# Shaping a minibinder against a C-type lysozyme inhibitor domain

The target is a C-type lysozyme inhibitor domain-containing protein from Sphingomonadales.

Target sequence: MLAGCSGTDTADTSSNNQAEAPPVAMPPPIVASHTYRCVGGDVIYVDFLKDELSINVRQGSSGPSARLTAPAPDSTYAGNGMTLTVSGKDIDVREPGKPSRKCARA

Starting minibinder: SDRNRERYKRLIFRNYRRAYRVRGGRISRGDFRRFVEWVFEANAEIRRYPDLFDDIMREWDRRQ

Every structure and binding effect described here comes from computation, and none has been measured.

## Helix 1 and the loop after helix 2

Round 1 makes the swap R23A in helix 1 of the starting design, our first running best. Binder R23 lies against target I30 and S33 and forms a salt bridge with target D47, although it also sits near the positive charge of target R58.

For the R23A variant, predicted affinity falls relative to the running best. The model cannot place it on the target with confidence. Alanine has neither the reach nor the charge to pair with an aspartate, which is a likely cause.

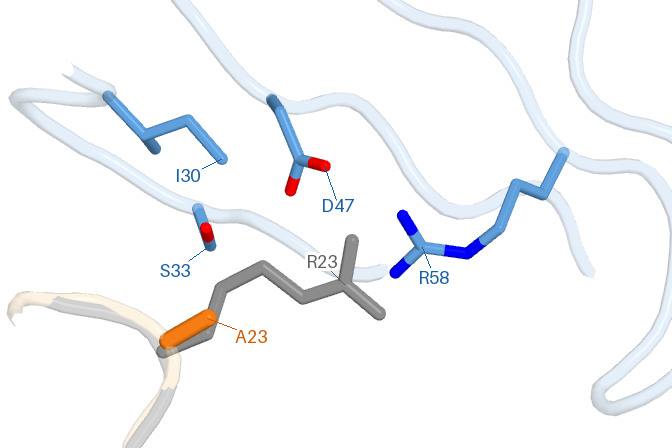
R23A is shown with the old side chain in gray, the new one in orange, and target I30, S33, D47 and R58 in blue. In every panel, a dashed line is a polar contact in that particular model; the text follows the consensus of the predictions, so the two can differ.

Round 2 tries N43I in the loop after helix 2. Binder N43 touches target V24 and A25 and hydrogen-bonds to the backbone of the latter.

With this swap, binding is expected to go down, and no reliable pose emerges. Isoleucine is close to asparagine in size, but its side chain cannot form hydrogen bonds, so the link to the target backbone probably matters.

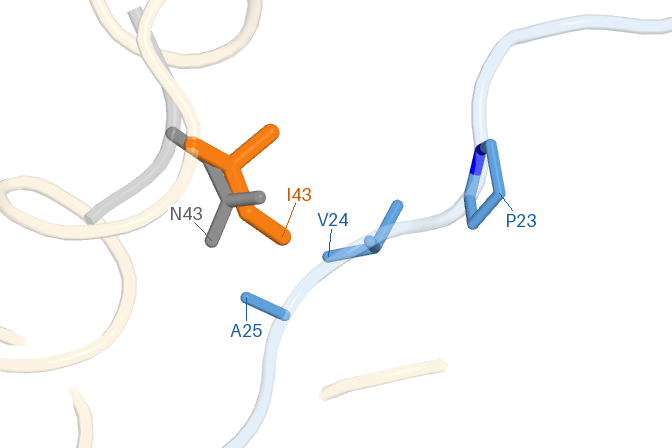
N43I is shown beside target P23, V24 and A25.

Round 3 tests A19H in helix 1. Binder A19 meets the target only through a hydrogen bond between its backbone and that of target I30.

The A19H variant shows greatly improved predicted binding and becomes the running best. H19 keeps the backbone bond, adds a hydrogen bond to the backbone of target P28, and rests against target I30 and L49, while binder V22 loses touch with target I30. The histidine ring seems to fill space that alanine left empty, supplying both a packing surface and a polar partner for the target backbone.

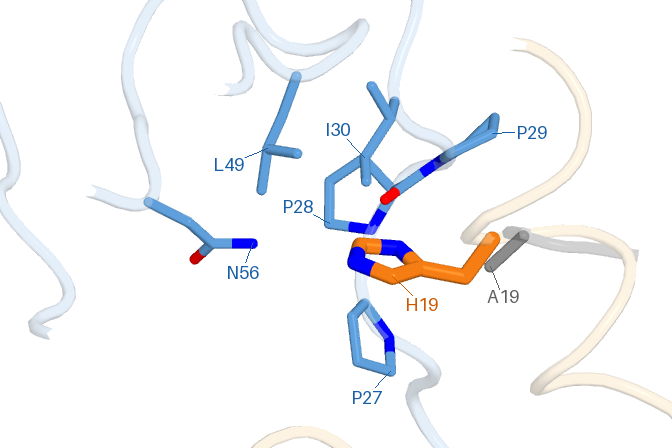
A19H is shown among target P28, P29, I30 and L49.

Round 4 applies R23Q to the design that now carries H19. Here binder R23 touches target I30 and S33 and pairs with target D47.

Predicted affinity drops below that of the running best, so arginine stays. Q23 hydrogen-bonds to target S33, and binder V22 regains target I30, but the salt bridge is gone. A neutral hydrogen bond appears to be an incomplete substitute for the charge pair.

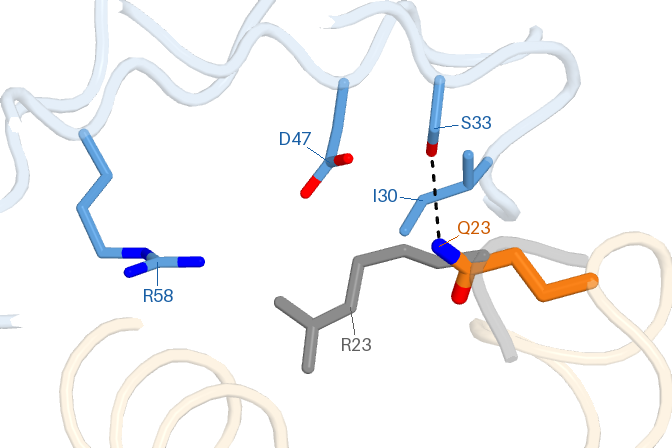
R23Q is shown with target I30, S33, D47 and R58.

## Aromatic contacts and the rim of the interface

Round 5 introduces W38R in helix 2. Binder W38 spreads its rings across target P27, L49, S54 and R67.

If this swap is applied, modelled binding goes down sharply, and the binder's placement becomes uncertain. Tryptophan offers a broad, flat face that suits proline and leucine. Arginine probably packs less well there, and it may also be repelled by target R67.

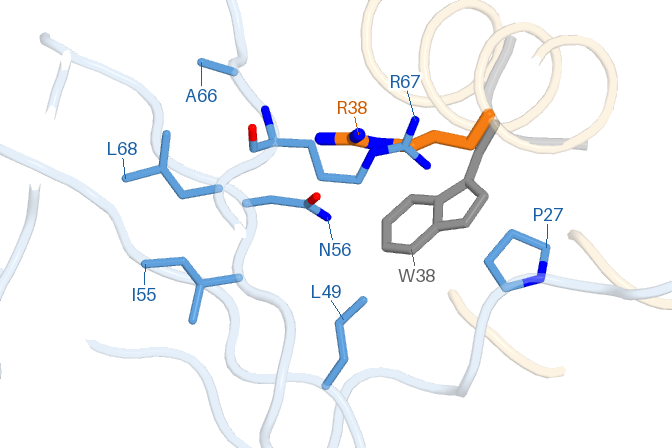
W38R is shown near target P27, L49, N56 and R67.

Round 6 puts a negative charge at the same position with W38E, again replacing the rings that cover target P27, L49, S54 and R67.

The W38E variant shows much weaker predicted binding, also without a dependable pose. Glutamate could in principle pair with target R67, yet both charges fare badly. That points to the loss of the large hydrophobic side chain as the shared cause, and W38 is kept.

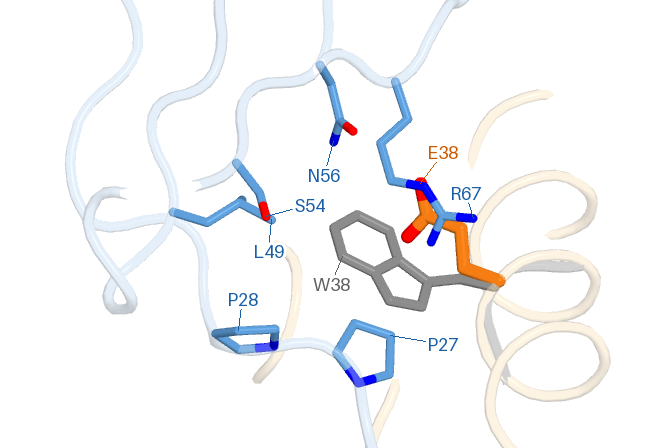
W38E is shown near target P27, L49, S54 and R67.

Round 7 makes the swap R3K near the start of helix 1, where binder R3 has no lasting contact with the target.

For this variant, predicted affinity stays about level, and the running best is unchanged. K3 finds no steady partner either, although binder R7 loses a hydrogen bond to the backbone of target P22. Exchanging one positive side chain for another outside the interface plausibly changes little.

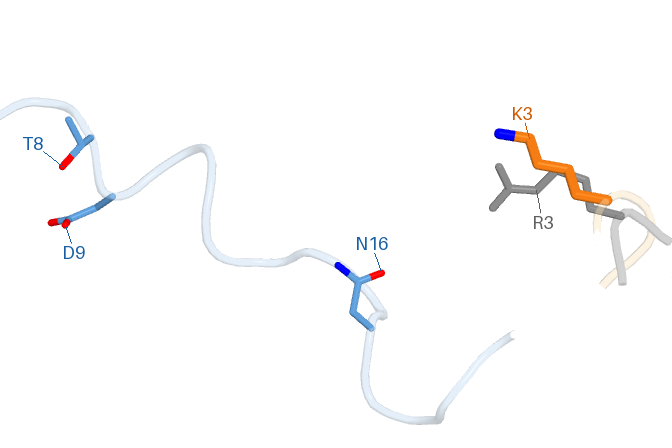
R3K is shown with target T8, D9 and N16.

Round 8 tests Y20R in helix 1. Binder Y20 leans on target I30.

With arginine in this position, binding is predicted to go down steeply, and the swap is dropped. No trustworthy pose is available to inspect. A reasonable inference is that the branched hydrocarbon of target I30 is better covered by an aromatic ring than by a flexible, charged chain.

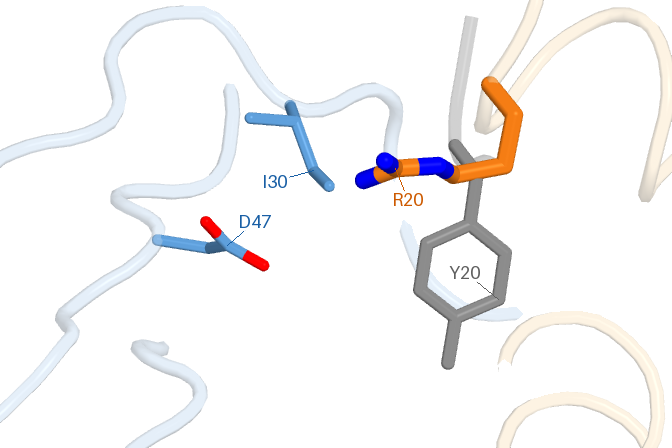
Y20R is shown beside target I30 and D47.

Round 9 tries D31A in helix 2. In the running best, binder D31 only grazes target R58.

The D31A variant shows reduced binding in the model, so aspartate stays. A31 makes no steady target contact, and binder R34 now lies near the like-charged target R58. Binder R23 moves away from target R58 and I30, and binder R7 loses its bond to target P22. The aspartate may help by balancing a cluster of positive charges, a job that needs little direct contact.

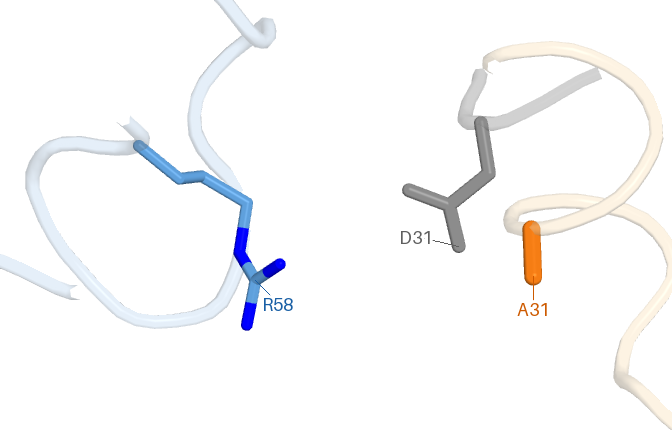
D31A is shown with target R58.

Round 10 introduces R14T in helix 1, where binder R14 has no consistent partner on the target.

Computed affinity stays roughly level with the running best, which keeps R14. T14 likewise makes no stable contact, and the other contacts hold. Neither the length nor the charge of arginine seems necessary here.

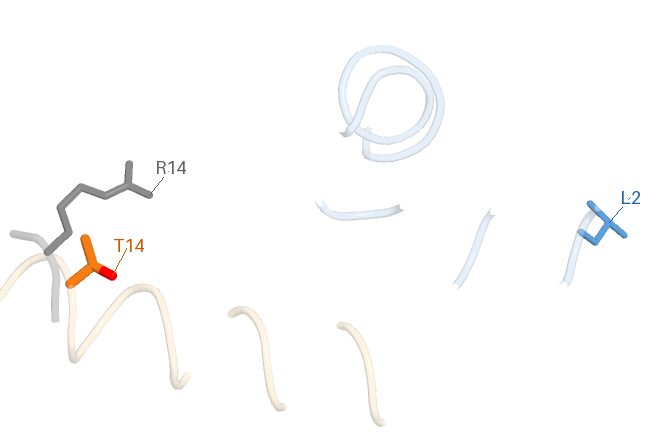
R14T is shown with target L2.

## Around target V24 and along helix 1

Round 11 returns to the loop with N43R. Binder N43 sits against target V24 and A25, hydrogen-bonded to the A25 backbone.

If N43R is applied, binding is expected to go down by a wide margin, so asparagine stays. R43 still touches target V24 but loses both the packing and the hydrogen bond at target A25. Together with N43I, this suggests that the site needs a short polar group at just the right distance, which neither a hydrocarbon nor a longer hydrogen-bond donor provides.

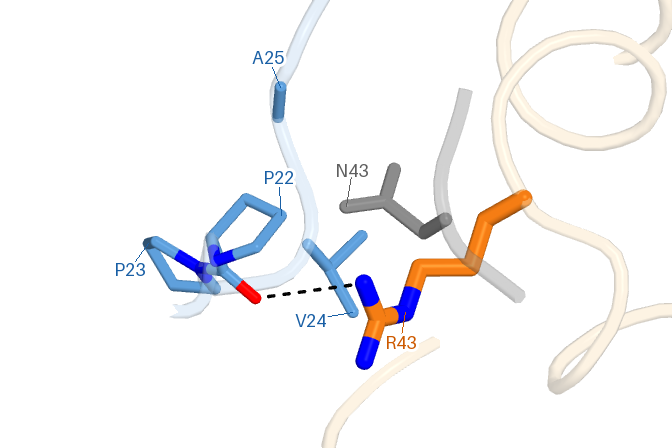
N43R is shown beside target P22, P23, V24 and A25.

Round 12 tests R14Y, placing an aromatic ring where binder R14 makes no steady contact with the target.

The R14Y variant shows greatly reduced predicted binding and is set aside. The model settles on no convincing pose, and the contacts do not explain the loss. Since threonine is tolerated, the trouble presumably comes from adding tyrosine rather than from removing arginine.

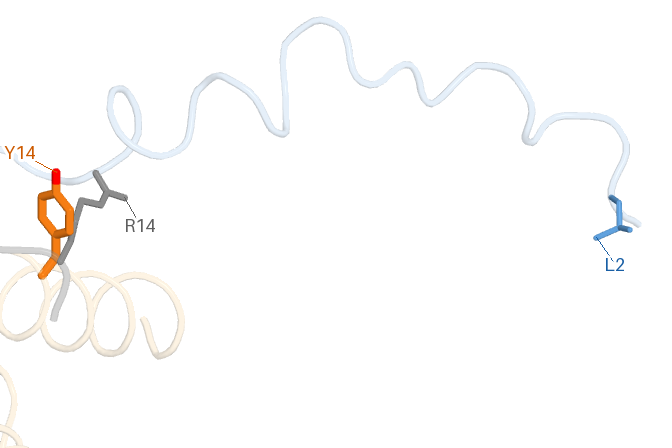
R14Y is shown with target L2.

Round 13 makes the swap L11F in helix 1. Binder L11 rests on target V24.

For this variant, predicted affinity falls far below the running best, and leucine stays. F11 reaches target M26 as well as V24, and binder W38 picks up target N56. However, binder H19 loses target L49, binder V39 loses target M26, and the salt bridge from binder R23 to target D47 breaks. The larger ring may shift the binder on its site, gaining local packing at the expense of the wider fit.

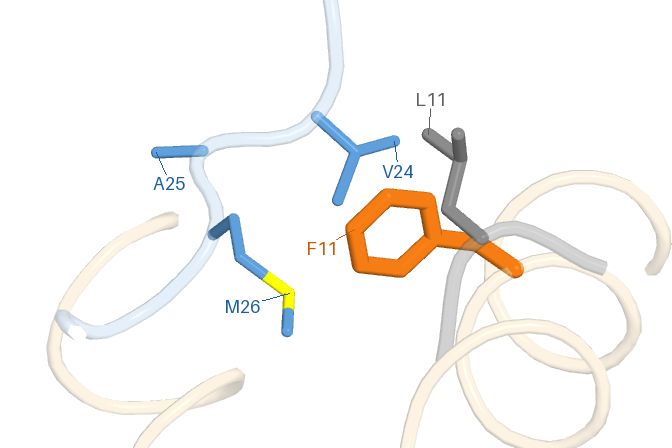
L11F is shown against target V24, A25 and M26.

Round 14 tries R23T, replacing the binder arginine that touches target I30 and S33 and pairs with target D47.

With threonine there, modelled binding goes down, and the running best stands. T23 keeps contact with target I30, and binder V22 joins it there. As with alanine and glutamine, the inability to form a salt bridge is the likely cost.

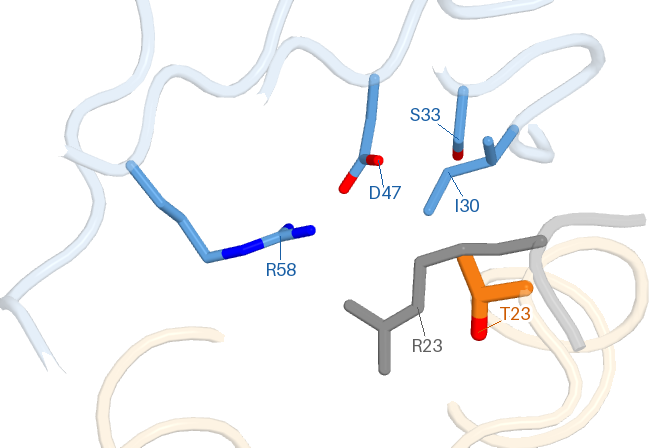
R23T is shown with target I30, S33, D47 and R58.

## Helix 2 and the polar contacts

Round 15 introduces A42L at the end of helix 2. Binder A42 just brushes target A25.

The A42L variant shows improved predicted binding and becomes the running best, carrying both H19 and L42. The leucine lies along target A25, M26 and P27, while binder H19 gives up target L49 and binder R23 gives up target I30. Fuller coverage of this nonpolar stretch apparently outweighs those losses. Unlike L11F, this swap enlarges a residue that was hardly in contact, so it probably has room to grow.

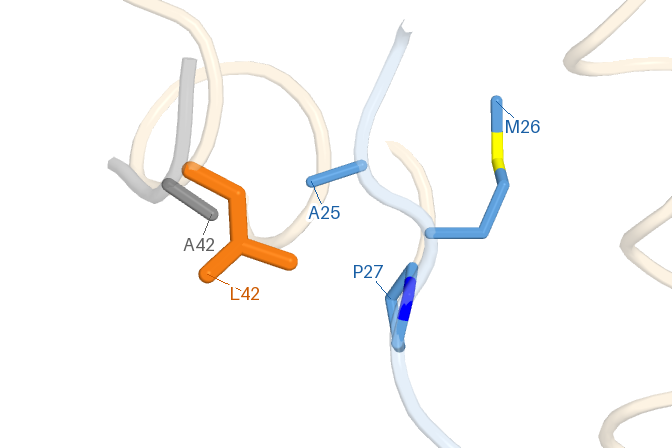
A42L is shown alongside target A25, M26 and P27.

Round 16 tests R34N in helix 2. In the current design, binder R34 lies against target S65.

Predicted affinity rises relative to the running best, and N34 is carried forward with H19 and L42. The asparagine only skims target S65, binder R23 regains target I30, and binder H19 loses a contact with target P29. These changes do not clearly explain the gain. One possibility is that removing a positive charge eases repulsion from target R58, which binder R34 approaches in the D31A variant.

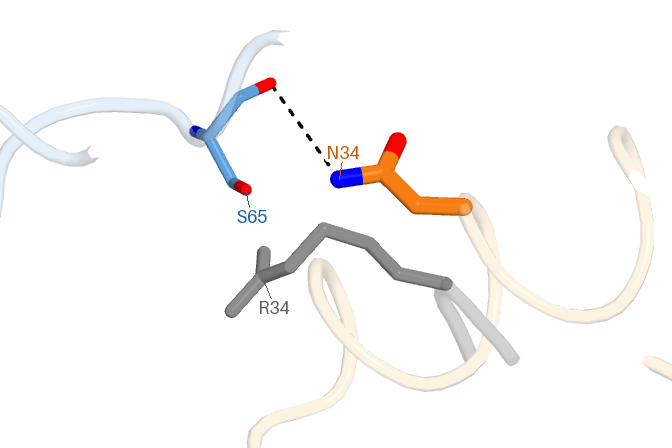
R34N is shown beside target S65.

Round 17 applies N43I to this updated design. Binder N43, now next to L42, still touches target V24 and A25 and bonds to the A25 backbone.

With the swap in this setting, binding is predicted to go down heavily, and asparagine is retained. Again no pose can be assigned with confidence. The added packing next door does not seem to make the hydrogen bond dispensable.

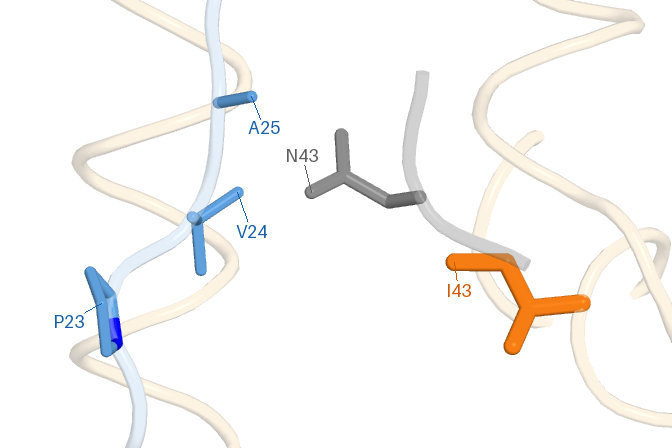
N43I is shown near target P23, V24 and A25.

Round 18 tries R23I in helix 1. Binder R23 contacts target I30, S33 and D47, holding its salt bridge close to target R58.

The R23I variant shows reduced computed binding and is not kept. I23 touches only target I30, and binder R26 takes over the salt bridge to target D47. Binder Y20 replaces H19 in bonding to the backbone of target P28. Binder H19 gains target P29, but both it and binder V22 stop packing against target I30. A salt bridge from another position, amid this rearrangement, apparently does not make up for the original.

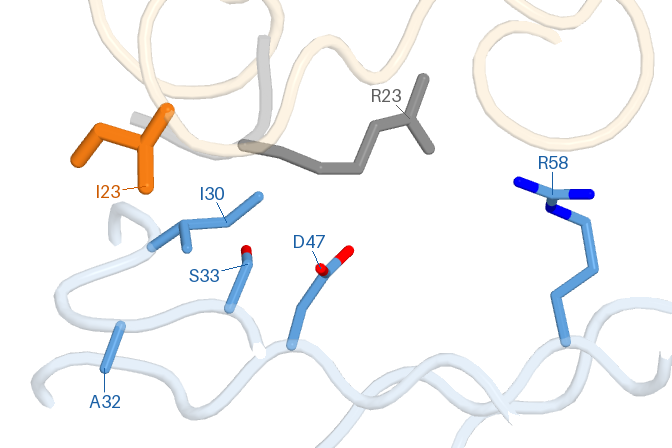
R23I is shown with target I30, A32, S33, D47 and R58.

## The whole interface

The best design overall combines A19H, R34N and A42L. It is predicted to bind far better than the starting design, and its interface is modelled with confidence.

Final minibinder: SDRNRERYKRLIFRNYRRHYRVRGGRISRGDFRNFVEWVFELNAEIRRYPDLFDDIMREWDRRQ

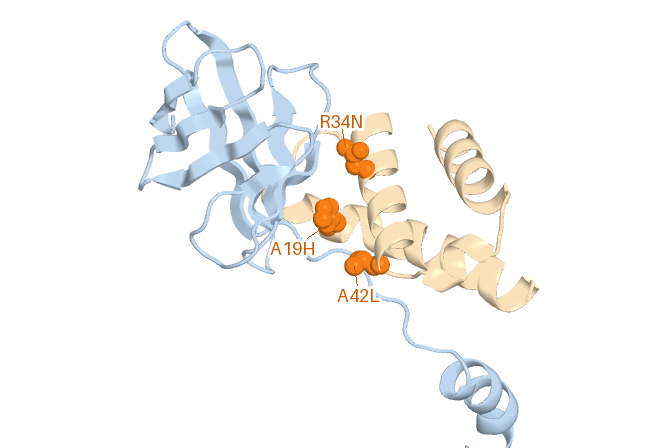
The final complex is shown with the target in pale blue, the binder in pale orange, and the side chains changed by A19H, R34N and A42L as orange spheres.

The predictions favor a binder that covers the target's proline-rich loop, from A21 to I30, and the neighboring strands with well-fitted nonpolar side chains. On helix 1, binder Y8 and L11 meet target V24, while binder Y20 and V22 meet target I30. On helix 2, binder F35, W38, V39 and L42 gather around target P27. Among the residues tried, aromatic rings are preferred at binder positions 20 and 38, and leucine at 11 and 42.

They also favor precisely placed polar groups: histidine at binder position 19 for the backbone of target P28, asparagine at 43 for the backbone of target A25, and arginine at 23 for target D47. Near the target's arginines, acidic or neutral residues appear suitable, as with binder D31 and N34 and the salt bridge from binder E41 to target R67.

The changes to avoid, by these predictions, are charged replacements for binder Y20 or W38, uncharged replacements for binder R23, and removal of the amide at binder N43 or the acid at binder D31. Binder positions 3 and 14 tolerate lysine and threonine, respectively, without gain. Added bulk is disfavored as phenylalanine at 11 or tyrosine at 14, and favored where a small residue already faces the target loop, as at binder positions 19 and 42.